# Changing a minibinder against an AraC family regulator

The target is an AraC family transcriptional regulator from Erysipelotrichaceae, or possibly one domain of it.

Target sequence: MAVEIGQICKKSRILYSFELGKEDCLVISWYENLGIVTVDDKQISPDIKTTLILLGKHKIELNLNYVELEYCLIKGKKMSKVLQKDFYVLDSIAYKKVNYFFSSIYSSLTKYKTCDIFMNSSSVYRFYSDVIHMNIDKDNKKSLLVKKAVEYIEDHFKEDICLDDICESLGYSKYYVLHVFQEVMELSVHDFIVRRRLTEVKSLLLEDQLTIEEIAQNCGFKSV

Starting binder sequence: NSSELKRSVLKKLVKFFEYAAEEGAASDDSKDYEKMEALVEKAKELLKSGKDDEALAAIKKFLR

Here is the predicted structure of the unmutated complex.
């Protein structure tokens, strides 16, 4: 999935607009007084430390008044299957997780030239999982299960973890976790762990301080 | 052994790049992903020929 990150810092009134394609996801965040925000010709009353998440075709107009905002445009098919709504408004409670997401993407893009999908994929999936958890309006146990599994993997991928460890942490049967994770993510739990480890391998290869063998072991890969 | 771990991780990394290139081509963000497809083909051939160090060097160059 392709990621574009940007910042708008202005000292004067500015009109900005975005037109999203059907597989686009736009994350816009601002932290101070914002002017007028219009989504699909409907005005939104912004608050401080607000984040909008827009999935699919939307028209967004920002009539900004001396504001700073950050945005991230995410392209990829997986977005529509993880997020259950095409429009989210996150309040200040989400502030820490949104900042972590933008900081992770910004750091990746400024350090790494051409592998945005690899460097950002775990960050994007972690953020999607956080959004689902923060905005569960329904009793959707499948999305909550996936969020908790991703959080466990993020915290433990460098360790010798197995599916049993994840299932015990979640309190679900092994077969249920396997089925639901595959259904929601279109990846097995194992493949997700491997992909997360490989994202770290890429990051360490760019630092050029360790051998590939040292990097592999540090990232949780083991000799056969 | 260390040599088997190196080759195993390199093969996984090349497969990971291949998957990402397929995703990028589908999203119309094609220029960097065309270079990634070229890397994948080169790295696969080098690994098939047992030239693991050359495959690693090609990957490092691509990432920079």

All structures and binding effects here are model predictions, not experimental findings.

## Along the binder's first helix

Binder A20 rests against target I117. Relative to the starting design, the first parent, would A20E be expected to raise or lower binding?

Raise it, most likely. The binder shifts, and E20 forms a salt bridge with target K202. Pairing with that positive charge probably offers more than alanine's small nonpolar contact. This variant becomes the parent.

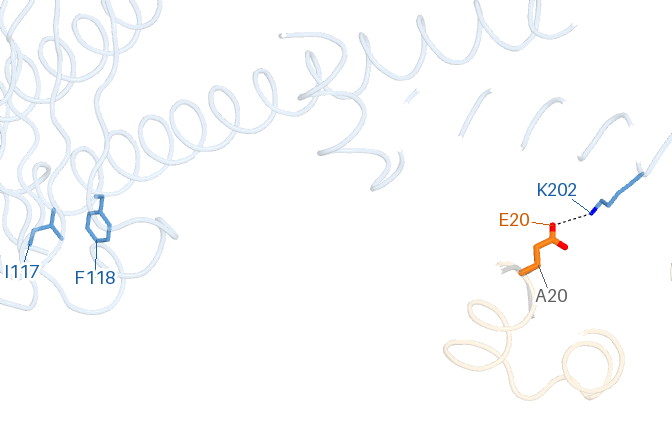
A20E near target I117, F118 and K202, with the old side chain gray, the new one orange and target residues blue. Each close-up shows one of several predicted models, with close polar atoms joined by dashes; the discussion ignores those that don't recur across predictions.

Binder K6 lies against target I212 and E213. Judge the K6E variant: does predicted binding drop?

Yes, it drops. E6 keeps I212 but loses E213, plausibly because the two glutamates repel each other. The parent stays.

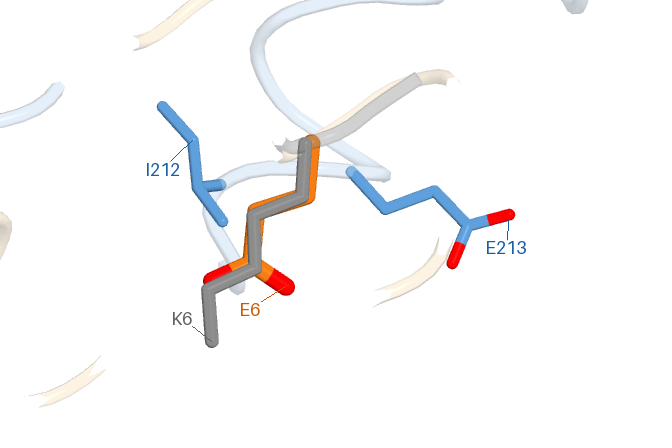
K6E beside target I212 and E213.

In the first helix, L5 touches target A216, Q217 and F221, F16 touches R195, L198 and K202, and F17 touches K202. Does the modelled L5M+F16W+F17L variant hold on as well as before?

No, it holds far less well. M5 trades target F221 for S223, W16 adds T199, and L17 has no lasting contact. Weaker packing on F221 and K202 could be responsible, as could tryptophan's bulk, but this round cannot separate them. None is kept.

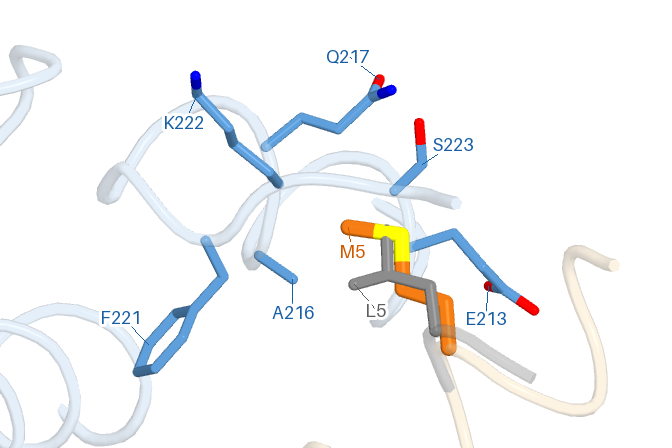
L5M among target E213, A216, Q217, F221, K222 and S223.

Binder L13 sits against target L198 and K202, while E20 pairs with K202. Would L13F+E20L strengthen the predicted grip?

No, it weakens it greatly, and the variant cannot be placed reliably on the target. Leucine cannot make the salt bridge, and phenylalanine may be too large for position 13. Both changes are dropped.

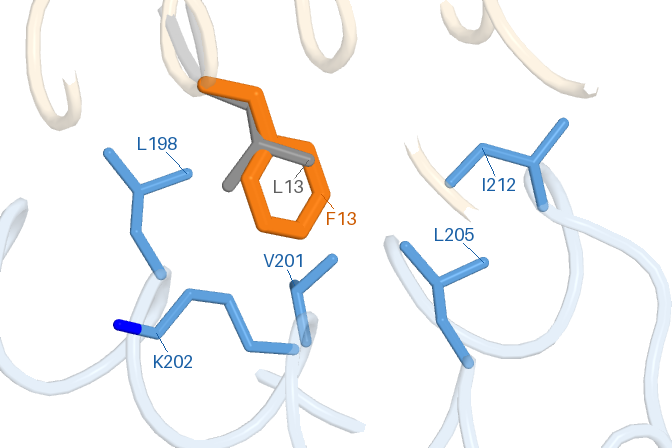
L13F near target L198, V201, K202, L205 and I212, with the variant laid onto the parent's pose.

## Around target L205 and I212

Binder K6 meets target I212 and E213, and L63, in the third helix, meets K202, L205 and L206. Would K6Q+L63I be expected to raise or lower binding?

Lower it sharply, most likely, so the parent stays. Q6 loses E213, I63 keeps the same partners, and binder F16 slips off target K202. Isoleucine branches close to the backbone and may fit less comfortably in the helix, but these modest contact differences do not explain so large a loss.

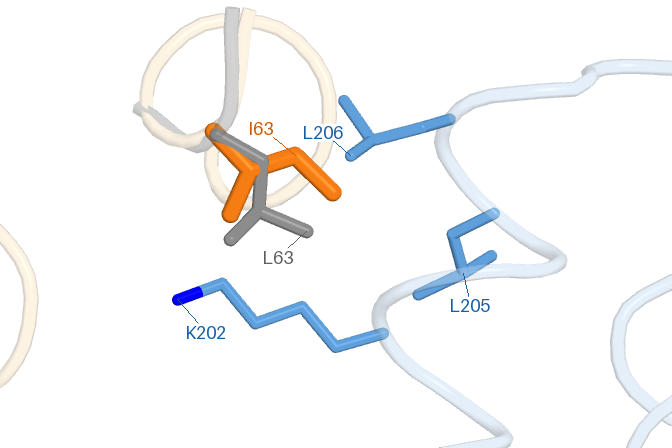
L63I beside target K202, L205 and L206.

Binder K6 touches target I212 and E213, L56 also touches I212, and S27 has no stable partner. Judge K6A+S27K+L56V: does computed binding drop?

No, it climbs, and all three changes enter the parent. A6 and V56 keep the old partners, while K27 forms a salt bridge with target E70. The binder shifts, bringing L5 onto target K222, V9 onto V201 and L10 onto I212, though Y19 leaves R195. Smaller side chains may let the helices settle closer while the new charge pair anchors the far end of the first helix. No change can be credited alone.

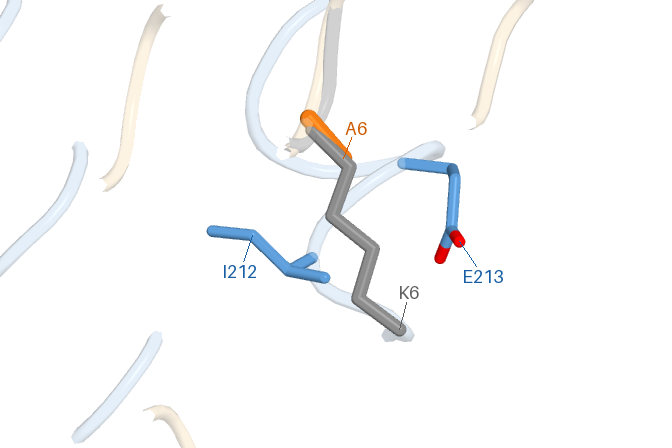
K6A beside target I212 and E213, with the old binder laid onto the new pose.

## The target's strands and the region around R195

D29, in a binder loop, touches target Q7. Is the D29Y variant predicted to hold on as well as its parent?

No, it holds less well and is set aside. Y29 keeps Q7, reaches target Y106, and packs against and hydrogen-bonds to E70. These added contacts do not explain the decline, although aspartate may suit the loop's shape better.

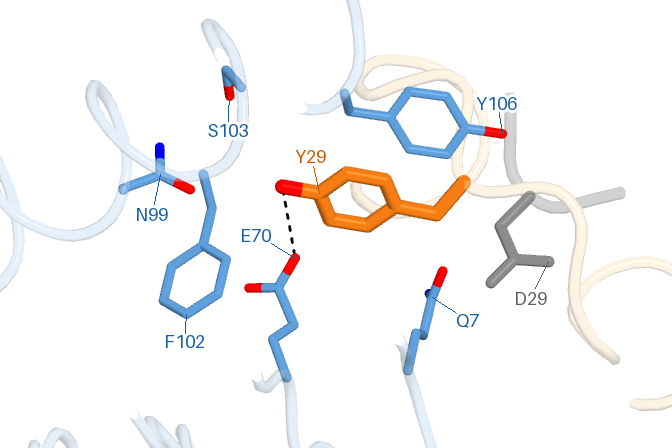
D29Y among target Q7, E70, N99, F102, S103 and Y106, with the old binder laid onto the new pose.

Binder N1 has no regular partner, S3 grazes target E213, and E20 pairs with target K202 while lying near the like-charged E32. Would N1R+S3N+E20W strengthen the modelled grip?

No, it weakens it, and the parent stays. R1 and N3 add nothing evident. W20 lies against target Y31, E32, Y66 and E68, hydrogen-bonding to E68. The salt bridge may be worth more than this broader contact, even with a like charge nearby, though the other changes could contribute.

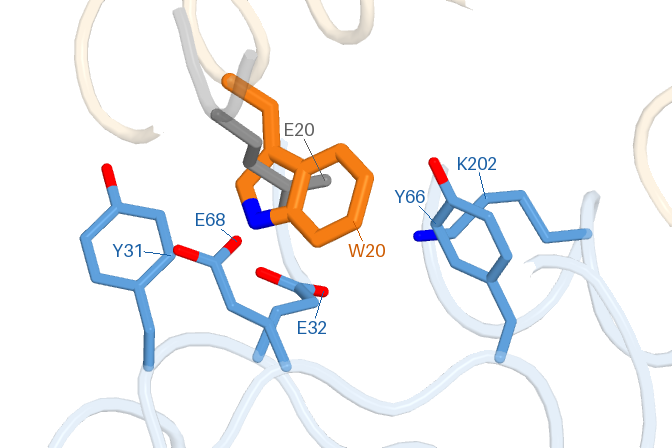
E20W among target Y31, E32, Y66, E68 and K202.

Binder F16 contacts target R195, L198 and K202. D32, in the second helix, touches target C9, hydrogen-bonds to its backbone and forms a salt bridge with K11. Would F16L+D32Y be expected to raise or lower binding?

Raise it, most likely, and both changes join the parent. L16 keeps R195 and L198 but releases K202, and binder Y19 returns to R195. Y32 gives up the polar bonds to lie against target C9 and K10. Leucine may fit more neatly, and tyrosine may cover the strand better, but either could account for the gain.

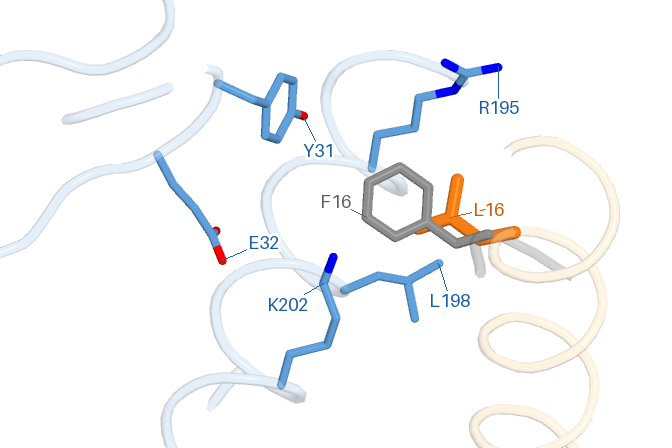
F16L near target Y31, E32, R195, L198 and K202.

## Target K202 and the strand at C9

Binder L13 now rests on target K202. Judge L13F alone: does predicted binding drop?

Yes, steeply, so leucine stays. F13 adds target V201 and L205, but the binder shifts: F17 and E20 lose K202, and Y19 loses R195. The ring seems too bulky for this spot, gaining local contact at its neighbors' expense. This change could also explain much of the loss with L13F+E20L.

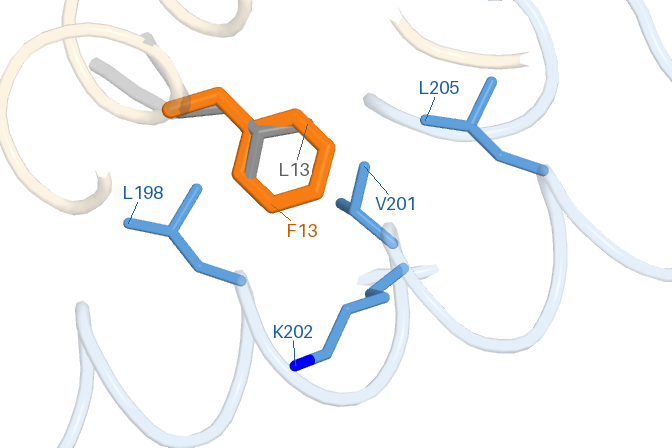
L13F among target L198, V201, K202 and L205.

In this parent, binder D29 has no consistent target contact, and Y32 lies on target C9 and K10. Does the modelled D29N+Y32R variant hold on as well as before?

No, it holds less well and is not kept. Neither new residue finds a lasting partner. Arginine gives up the ring's packing and may be repelled by target K10 and K11, though D29N may also have a cost.

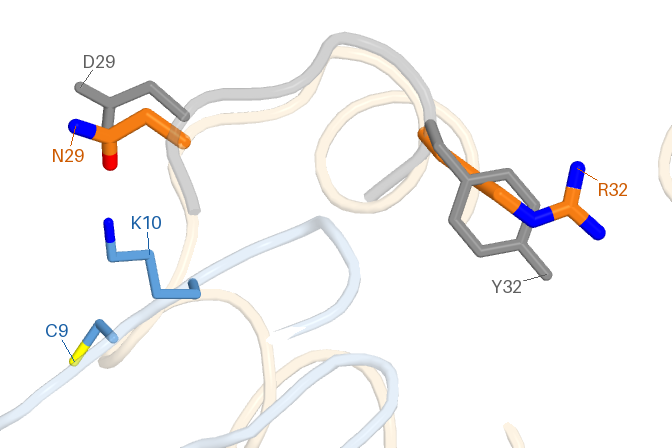
Y32R, from D29N+Y32R, with target C9 and K10.

Binder Y19 leans on target R195, while D29 has no settled partner. Would Y19F+D29N strengthen the predicted grip?

No, it weakens it, and the parent stays. F19 still meets R195 and N29 remains unengaged, so the contacts offer no explanation. Either tyrosine's hydroxyl or the loop's negative charge might matter.

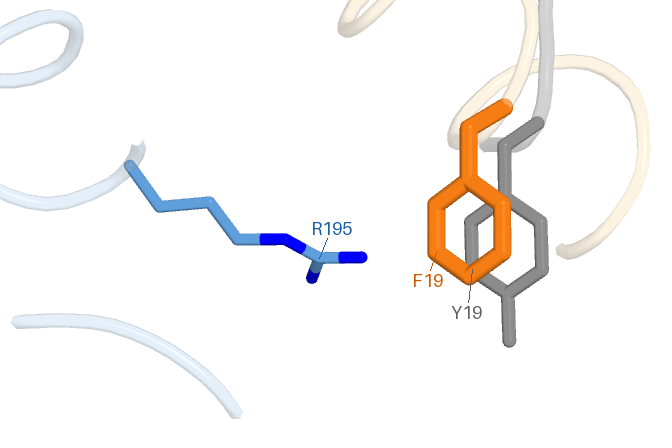
Y19F beside target R195.

Binder L13 touches target K202, Y32 touches C9 and K10, and D29 is unengaged. Would L13F+D29N+Y32R be expected to raise or lower binding?

Lower it greatly, most likely. F13 adds target L198 and L205, R32 touches only C9, and N29 stays free. The loss exceeds that of D29N+Y32R, again suggesting a poor fit for phenylalanine at 13. The parent is unchanged.

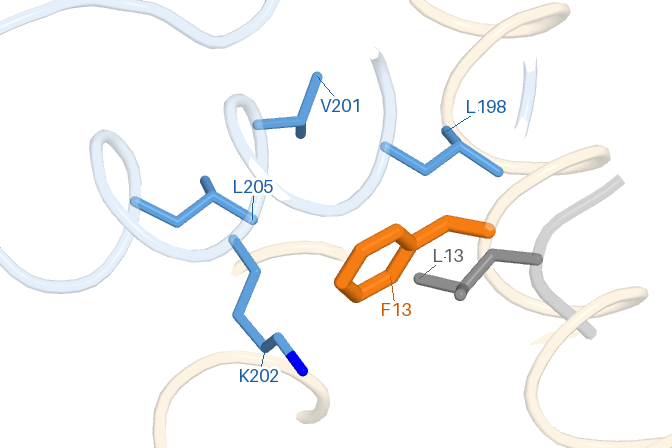
L13F near target L198, V201, K202 and L205.

## The helix bearing target R195 and L198

Binder L16 sits on target R195 and L198, while S8 and D29 have no regular partners. Judge S8H+L16H+D29N: does computed binding drop?

Yes, it drops, and none is kept. H8 and N29 stay unengaged. H16 retains both partners, but binder Y19 loses R195. A polar histidine probably suits L198 and the carbon stretch of R195 less well than leucine does.

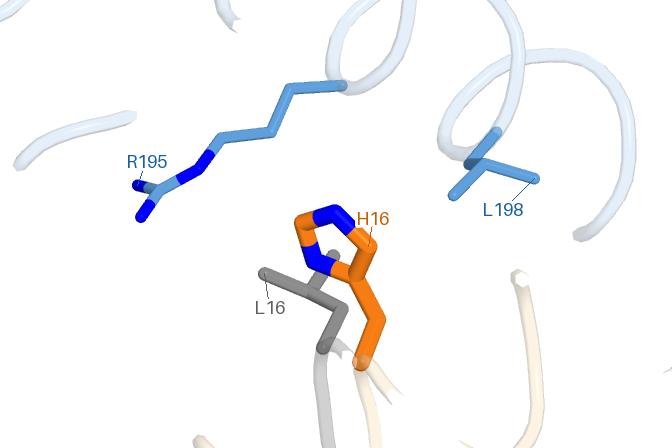
L16H beside target R195 and L198.

With S8 left alone, is L16H+D29N predicted to hold on as well as the parent, whose L16 meets target R195 and L198 and whose D29 is free?

No, it also holds less well and is dropped. H16 keeps the same partners, and binder Y19 again leaves R195. The decline therefore does not require S8H, but L16H and D29N remain entangled.

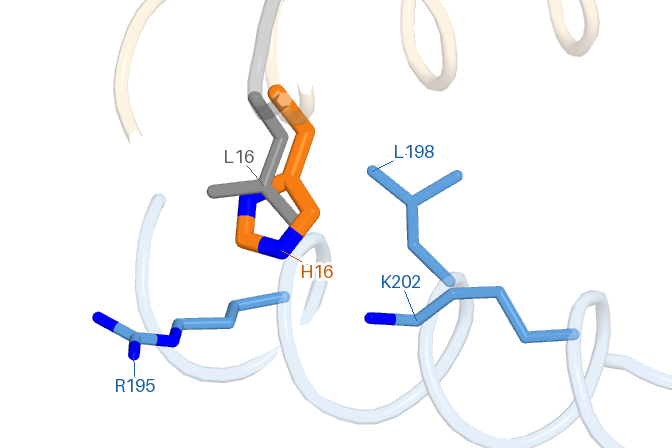
L16H with target R195, L198 and K202.

Binder N1 and D29 lack firm contacts, and L13 rests on target K202. Would N1S+L13F+D29N strengthen the modelled grip?

No, it weakens it greatly, so the parent stays. S1 only brushes target S223, and N29 remains free. F13 spreads over target L198, V201, K202 and L205 as the binder shifts. F17 loses K202, and the salt bridges made by E20 and K27 break. As with L13F alone, the ring appears to displace the helix.

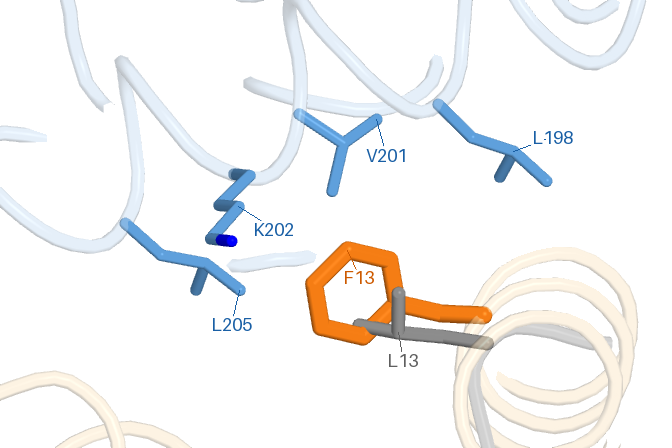
L13F against target L198, V201, K202 and L205.

Binder A6 touches target I212 and E213, L16 touches R195 and L198, and E20 pairs with K202. Would A6I+L16M+E20P be expected to raise or lower binding?

Lower it sharply, most likely, and none is kept. I6 and M16 retain their partners, but P20 only grazes target R195. Binder S2 gains a hydrogen bond to target E213, while L5 trades A216 for S223, V9 loses V201 and Y19 loses R195. Proline removes the salt bridge and tends to distort helices, making it a likely contributor, though it is not tested alone.

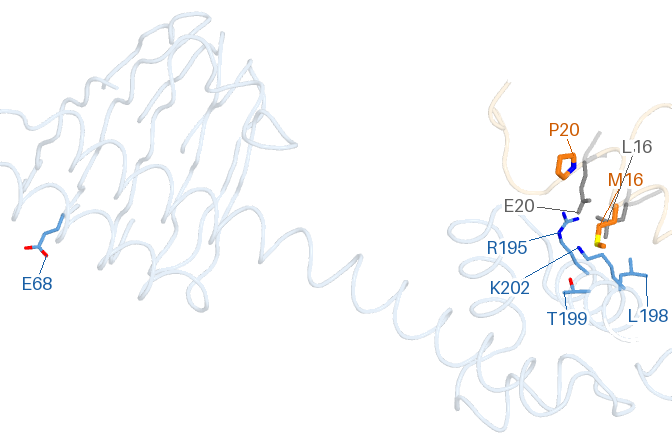
L16M+E20P near target E68, R195, L198, T199 and K202.

## What the target asks of a binder

The best design comes from the F16L+D32Y round and carries K6A+F16L+A20E+S27K+D32Y+L56V. It is predicted to bind far better than the start, with a confidently modelled interface.

Best binder sequence: NSSELARSVLKKLVKLFEYEAEEGAAKDDSKYYEKMEALVEKAKELLKSGKDDEAVAAIKKFLR

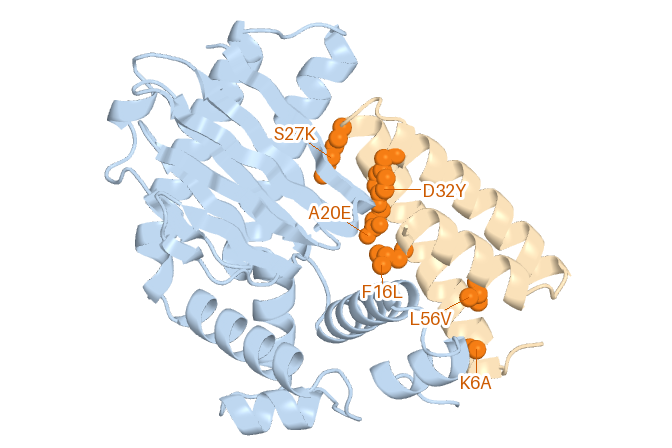
The final complex, with the target pale blue, the binder pale orange and side chains that differ from the start as orange spheres.

The predictions favor a core of small or medium nonpolar side chains. Binder L5, V9, L13 and L16 run along target A216, F221, V201, K202 and L198. A6, L10 and V56 surround target I212, while L63 covers L205 and L206. Aromatic rings appear suited to the flanks, with binder F17 on target K202, Y19 on R195 and Y32 on C9 and K10.

They also favor complementary charges around that core: binder E20 with target K202, K27 with E70, and K60 and R64 with D208. Only E20's benefit is isolated, and K60 and R64 are never varied.

The clearest things to avoid are phenylalanine at binder position 13, glutamate at 6 and tyrosine at 29. Replacing E20, or introducing histidine at 16, arginine at 32 or asparagine at 29, also accompanies weaker predicted binding, though always alongside other changes. Across these models, preserving the seating of the first helix and its salt bridges seems to matter more than extra contacts from a larger side chain.